# Nanobody variants against ferrous iron transport protein A

A loop glutamate is the only acidic residue at this site on ferrous iron transport protein A from Rheinheimera. It follows a short strand and leads into a helical surface rich in nonpolar side chains.

Target sequence: MKTLWDMPRGQTAEIAAITQTLPQQIQQRLFEMGFEPGRALTCVQRGPFSGPVVVTVADCVYSLEQAIAREIHIRSS

Starting nanobody (VHH) sequence: QLQLVESGGGLVQAGGSMRLSCAASRNIDFYLMGWHRQAPGKQRELVAKIFYGIPEYADSVKGRFTISRDNTKNTVYLQMNSLKVEDTAVYYCAAREWYESDPYWGQGTQVTVSS

Predicted structure:
Amino acid sequence: MKTLWDMPRGQTAEIAAITQTLPQQIQQRLFEMGFEPGRALTCVQRGPFSGPVVVTVADCVYSLEQAIAREIHIRSS
Amino acid sequence: QLQLVESGGGLVQAGGSMRLSCAASRNIDFYLMGWHRQAPGKQRELVAKIFYGIPEYADSVKGRFTISRDNTKNTVYLQMNSLKVEDTAVYYCAAREWYESDPYWGQGTQVTVSS
């Protein structure tokens, strides 16, 4: 399964699922930020040294570390 | 506002050990916590970071430094072993919300390693 962590810069994809391994408070915050199944997201930048991936979701920009980004599953839109 | 206060710095001989502490003014459970350092005339550089118990280290400190956190005390630690003269710097605690890019910074604590 591909995840947000695997997205190259400039790619857009659809969120397929967010795994239940993340703490409930983080899952809830992701939902409030617009990370839900069916939502489009775009990888706009990647940080240096395996740093965070910068994404847009619902017209907002976020910076997510690997521990979060690898739990957000994506599919081709 | 999240406030960060570093402590534990000082003078130490090469080969020695030192532990830095960073006390946060509120709960840090969902913050990415880190230590940076700035030597005279150099840019501030990342030393170690930790998020959800997963640490990462700069190559120059791997095997010698250990970052840890105690969320019940809202405190992050940097255990520094096998210190070298080149580790001399002001060490800064940093915290950022896990979805943000811009960190909060402490005021720094001086670490001086003498030969």

All structures and binding outcomes here come from computational prediction, not from measurement. Residues are numbered sequentially along each chain, not by an antibody scheme. Each variant is made from the current lead and compared with it, beginning with the starting design.

## 1. Y99E and S101L

In the binder's CDR3, Tyr99 lies against target Arg29 and Met33 and shares a backbone hydrogen bond with target Ser63, which binder Ser101 only grazes. Predicted affinity goes down with the two changes, and neither is kept.

The variant has no reliable pose. Losing the aromatic ring over Met33 is a plausible cause, but the effects of the two changes cannot be separated.

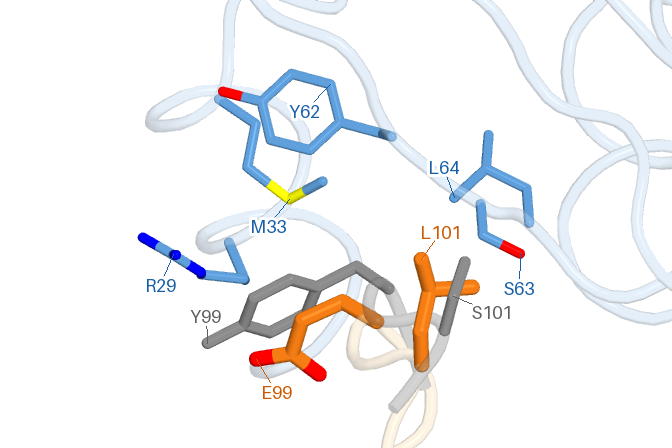
Y99E and S101L are shown with old side chains in gray, new ones in orange, and target Arg29, Met33, Tyr62, Ser63 and Leu64 in blue. These views use one predicted model apiece and draw its polar contacts as dashes; a bond that most other predictions lack is treated as absent in the text.

## 2. Y52I

Binder Tyr52, in CDR2, rests on target Pro23 and Ile26. With Y52I built in, the target is expected to find the nanobody a tighter partner, and this variant becomes the current lead.

Ile52 contacts target Ala67 instead. A compact nonpolar side chain may fit beside that helix more easily than the long phenol fits against its own neighbors.

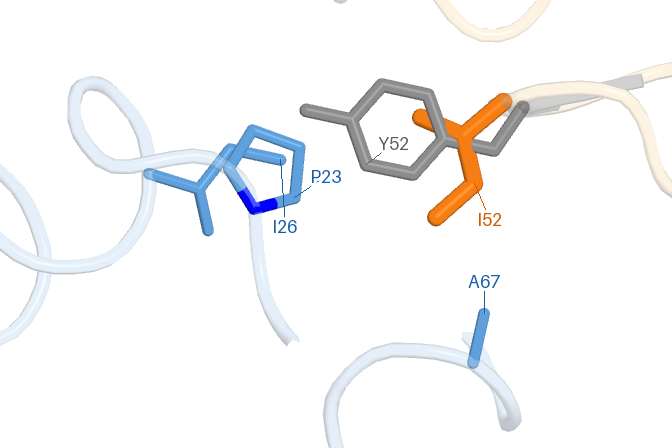
Y52I is shown with target Pro23, Ile26 and Ala67.

## 3. F30Y and Y99G

Binder Phe30, in CDR1, covers target Pro23, Gln25 and Ile26, while binder Tyr99 meets target Arg29 and Met33. Introduced together, these changes are a large setback for predicted binding, and both are dropped.

No dependable placement emerges. One change adds a hydroxyl near a partly nonpolar patch, and the other removes a ring and makes CDR3 more flexible. Either could contribute.

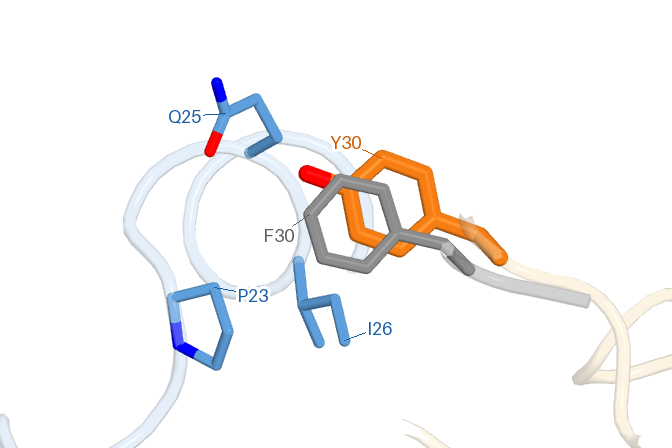
F30Y is shown with target Pro23, Gln25 and Ile26.

## 4. F30L

Leucine replaces the binder's Phe30 ring, which touches target Pro23, Gln25 and Ile26. Computed binding after F30L is about the same, so the current lead keeps phenylalanine.

Leu30 still reaches Gln25 and Ile26, though not Pro23. This patch seems to accept a nonpolar side chain without requiring a ring.

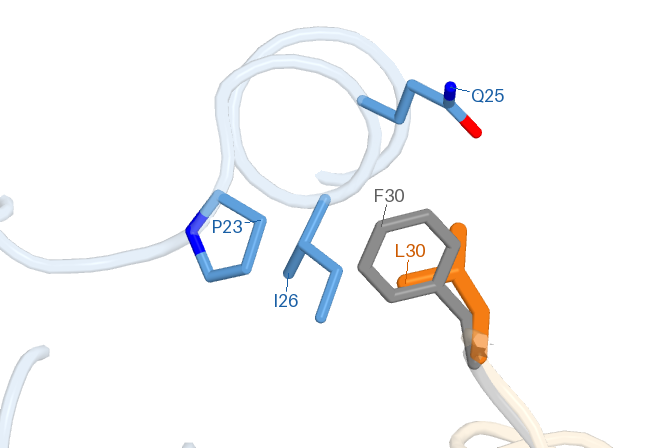
F30L appears beside target Pro23, Gln25 and Ile26.

## 5. W98S

Binder Trp98, in CDR3, sits among target Ile26, Arg29, Leu30, Leu64 and Ile68. In the modelled complex, the W98S variant binds far less favorably than the current lead and is set aside.

Its position on the target is uncertain. A small polar serine probably leaves unfilled the hydrophobic pocket that the indole occupies between the helices and the strand.

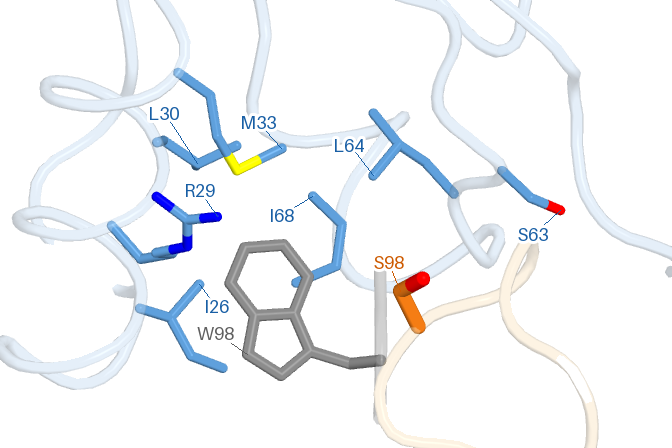
W98S is laid onto the earlier design's pose, among target residues including Ile26, Leu30, Leu64 and Ile68.

## 6. L32V

Binder Leu32, in CDR1, leans on target Glu65, the loop glutamate. Predicted affinity goes up with L32V, and the change joins Y52I in the current lead.

Val32 touches the same residue, so the contacts do not explain the gain. The shorter side chain might leave more room around Glu65, which also forms salt bridges with binder Lys49 and Arg96.

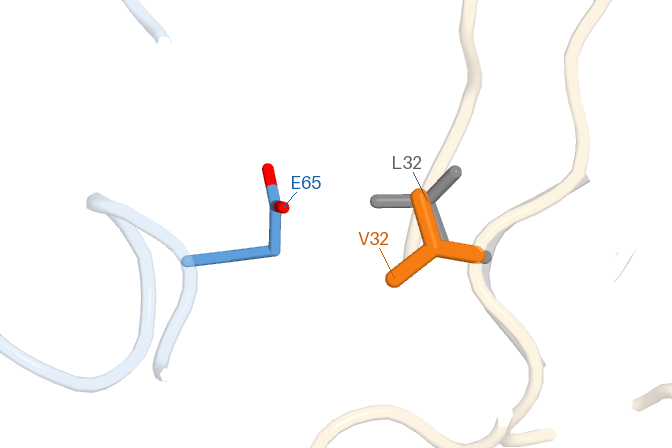
L32V is shown with target Glu65.

## 7. Y99G

Binder Tyr99 lays its ring against target Arg29 and Met33 and pairs its backbone with that of target Ser63. With Y99G alone, the nanobody is predicted to be a looser partner, so tyrosine stays.

Gly99 retains the backbone hydrogen bond, which needs no side chain. Binder Trp98 now reaches target Met33, binder Glu100 forms a salt bridge with target Arg29, and binder Ser101 hydrogen-bonds to target Ser63. These additions apparently fail to make up for the missing ring.

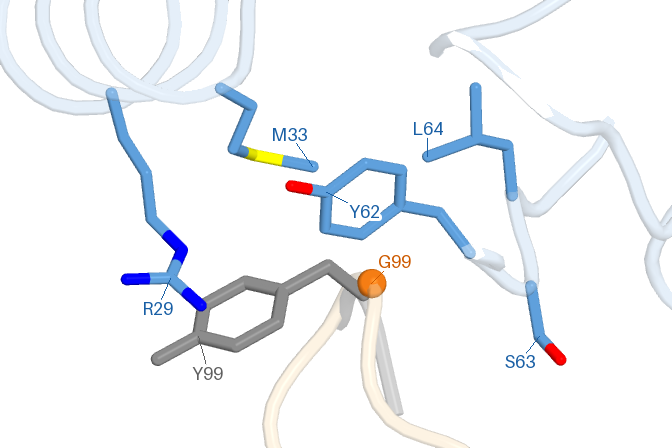
Y99G is shown with target Arg29, Met33, Tyr62, Ser63 and Leu64.

## 8. E100S

Binder Glu100, in CDR3, makes only glancing contact with target Ser63. E100S is a neutral change for predicted binding and is not carried forward.

Ser100 is just as peripheral, which probably explains why the charge is dispensable. Binder Phe51 picks up target Ile26 and binder Trp98 picks up target Met33, without evident benefit.

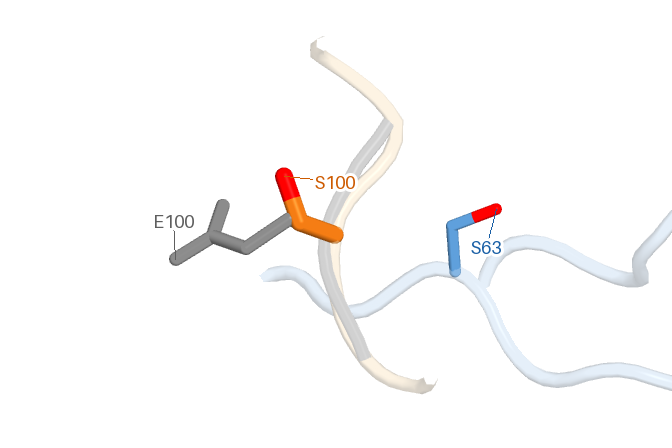
E100S is shown with target Ser63.

## 9. R96E and W98P

In CDR3, binder Arg96 forms a salt bridge with target Glu65, and binder Trp98 fills the pocket that includes target Ile26, Leu30 and Leu64. Predicted binding after both changes is far weaker, and the current lead stands.

The complex cannot be modelled with confidence. Glutamate at position 96 could repel Glu65, while proline removes the indole and restricts the backbone. This pair does not reveal the share of each.

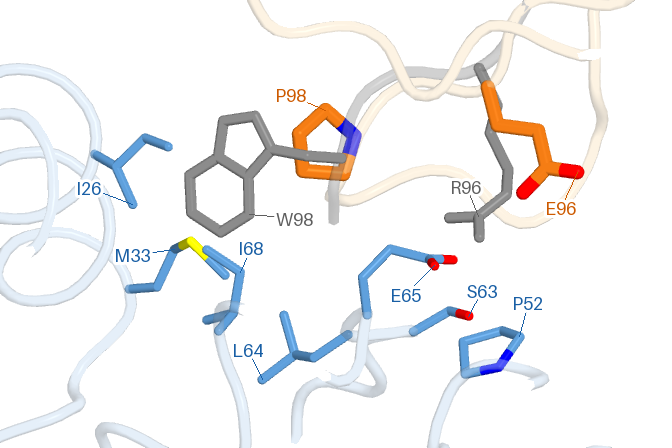
R96E and W98P are laid onto the earlier design's pose, near target residues including Ile26, Ser63, Glu65 and Ile68.

## 10. W98P

Here proline alone replaces binder Trp98, the neighbor of target Ile26, Arg29, Leu30, Leu64 and Ile68. In the computed complex, this variant binds far less favorably than the current lead and is not kept.

Pro98 touches target Ile68 and makes a backbone hydrogen bond with target Glu65, while binder Phe51 gains contact with target Ile26. Most of the pocket contact is gone, which likely explains a large loss even with Arg96 intact.

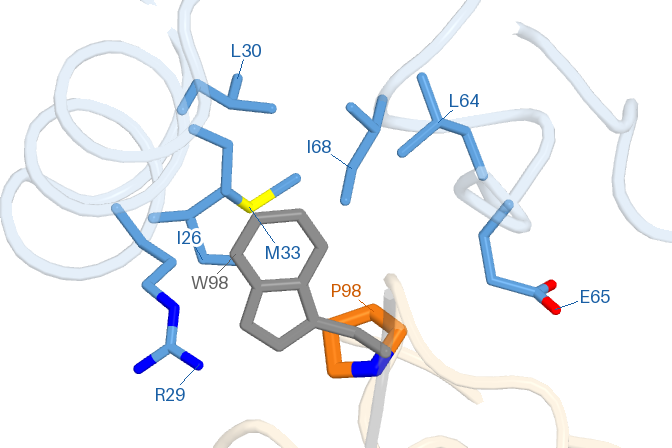
W98P is shown with target residues including Ile26, Leu30, Leu64, Glu65 and Ile68.

## 11. V32H and Y99L

Binder Val32 adjoins target Glu65, and binder Tyr99 engages target Arg29, Met33 and the Ser63 backbone. Predicted affinity falls sharply with this pair, and both changes are discarded.

There is no trustworthy pose to inspect. Histidine may crowd Glu65, and leucine may be a poor substitute for a flat ring, but neither effect is isolated.

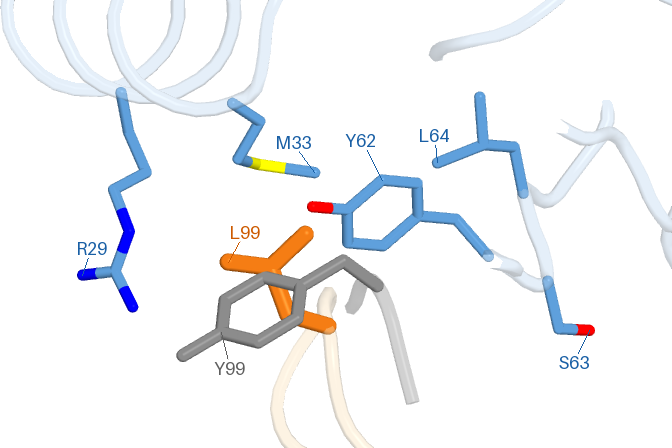
Y99L is shown with target Arg29, Met33, Tyr62, Ser63 and Leu64.

## 12. W98K

Lysine takes the place of binder Trp98, which nestles against target Ile26, Arg29, Leu30, Leu64 and Ile68. The target is expected to find this variant a much looser partner, so tryptophan remains.

No convincing binding arrangement is found. Lysine is long but lacks the indole's broad face, and it would probably bring a positive charge into nonpolar surroundings close to Arg29.

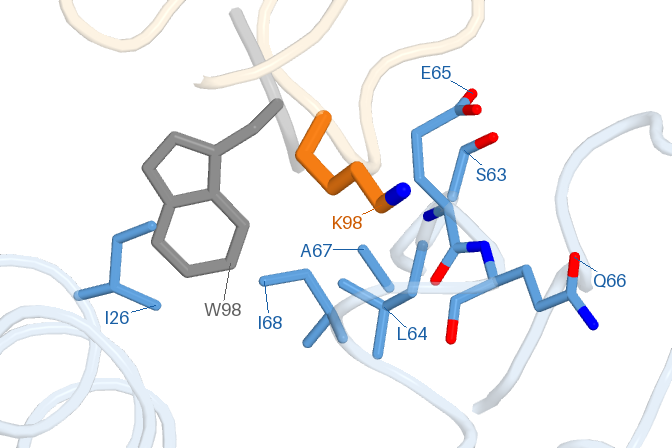
W98K is laid onto the earlier design's pose, with target Ile26 and Ser63 through Ile68.

## 13. W98Y and Y99D

Binder Trp98 occupies the hydrophobic pocket, and binder Tyr99 covers target Arg29 and Met33 while bonding to the Ser63 backbone. Together, the changes are a major setback for computed binding, and the current lead is unchanged.

The pose is unresolved. Tyrosine may underfill the pocket, and aspartate offers little surface to Met33. Because both positions change, this variant cannot tell whether tyrosine alone would serve at position 98.

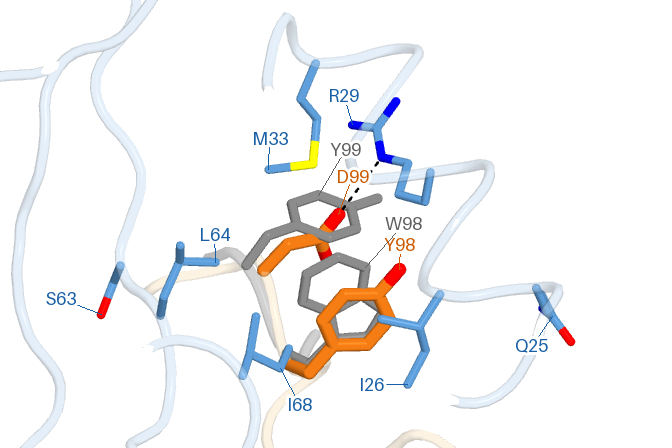
W98Y and Y99D are shown with target residues including Ile26, Arg29, Met33, Leu64 and Ile68.

## 14. E56R and S101I

Binder Glu56, in CDR2, hydrogen-bonds to target Ser50, and binder Ser101 brushes target Ser63. Predicted binding after these changes is stronger, and both enter the current lead.

Arg56 lies against target Phe49 and hydrogen-bonds to target Gln66, while Ile101 meets target Val61. Binder Ala58 also gains contact with Phe49, and binder Arg96 adds hydrogen bonds to the side chain and backbone of Ser63. Arginine can rest on an aromatic ring while donating hydrogen bonds, and isoleucine suits a nonpolar strand residue, so either or both may be responsible.

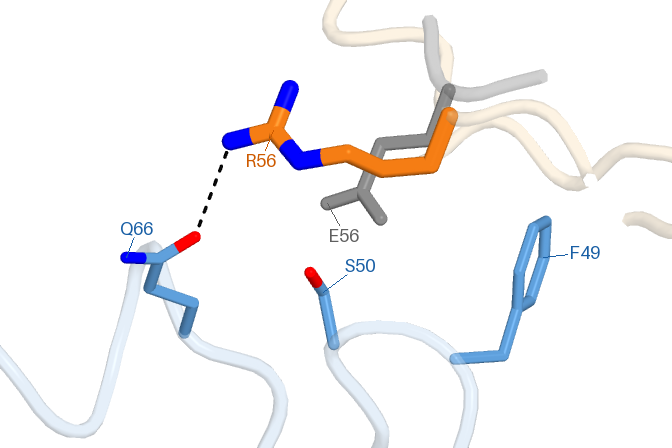
E56R is shown with target Phe49, Ser50 and Gln66.

## 15. Y99F

Binder Tyr99 now contacts target Arg29, Met33 and Tyr62, with hydrogen bonds to Arg29 and the Ser63 backbone. As modelled, the Y99F variant binds about as favorably as the current lead, which retains tyrosine.

Phe99 preserves the ring contacts and backbone pairing but loses the hydrogen bond to Arg29. The ring therefore appears to matter more than the hydroxyl.

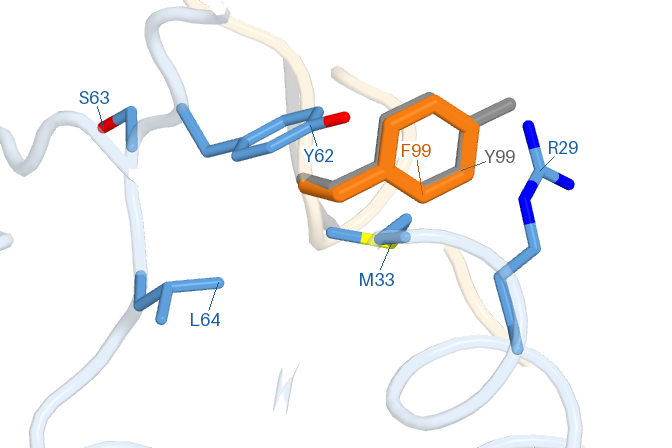
Y99F is shown with target Arg29, Met33, Tyr62, Ser63 and Leu64.

## 16. R96K

Binder Arg96 forms a salt bridge with target Glu65 and hydrogen-bonds to the side chain and backbone of target Ser63. Predicted affinity is essentially flat with R96K, and arginine is kept.

Lys96 holds only the bond to the Ser63 backbone, and binder Ala58 loses touch with target Phe49. The contacts do not explain why these losses cost so little, though a positive charge near Glu65 may be enough.

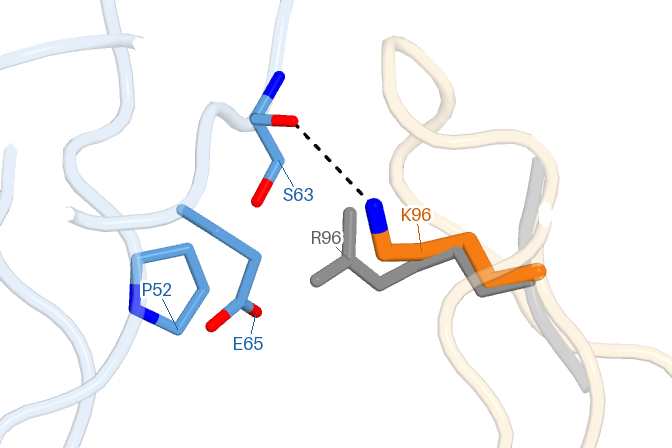
R96K is shown with target Pro52, Ser63 and Glu65.

## The final design and what the target favors

The best design overall is variant 14, which carries L32V, Y52I, E56R and S101I. It is predicted to bind far better than the starting design, and its interface is modelled with confidence.

Final sequence: QLQLVESGGGLVQAGGSMRLSCAASRNIDFYVMGWHRQAPGKQRELVAKIFIGIPRYADSVKGRFTISRDNTKNTVYLQMNSLKVEDTAVYYCAAREWYEIDPYWGQGTQVTVSS

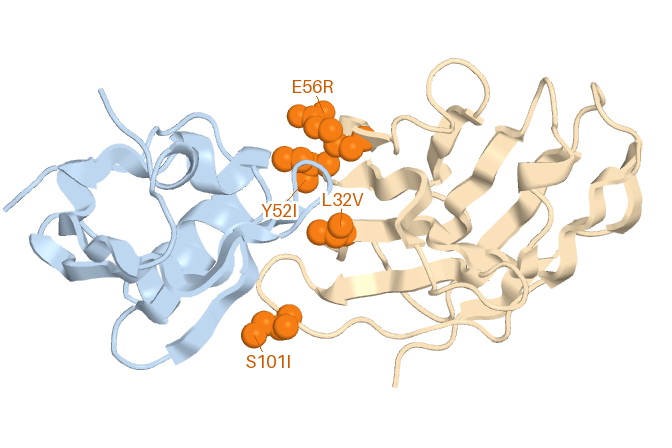
The final complex is shown with the target in pale blue, the binder in pale orange, and side chains that differ from the start as orange spheres.

Above all, the predictions favor neighboring aromatic residues in CDR3. Binder Trp98 fills the pocket formed by target Ile26, Arg29, Leu30, Leu64 and Ile68. Tyrosine or phenylalanine at binder position 99 covers target Arg29, Met33 and Tyr62 while its backbone pairs with Ser63.

Around target Glu65, the favored design has positive charge from binder Lys49 and from arginine or lysine at position 96, with valine preferred to leucine at position 32. Binder Phe51 spans target Glu65, Ala67 and Ile68, although neither it nor Lys49 is varied here.

At the edges, binder position 30 accepts phenylalanine or leucine. Position 52 does better with isoleucine than tyrosine, though it is not among the final interface contacts. Binder Arg56 and Ile101 are favored as a pair, reaching target Phe49 and Val61 respectively, and binder Leu46, Lys49 and Ala58 also gather around Phe49.

The predictions argue against serine, proline or lysine at binder position 98 and glycine at position 99. Acidic residues at 96 or 99, leucine at 99 and histidine at 32 also merit caution, although they appear only in paired changes.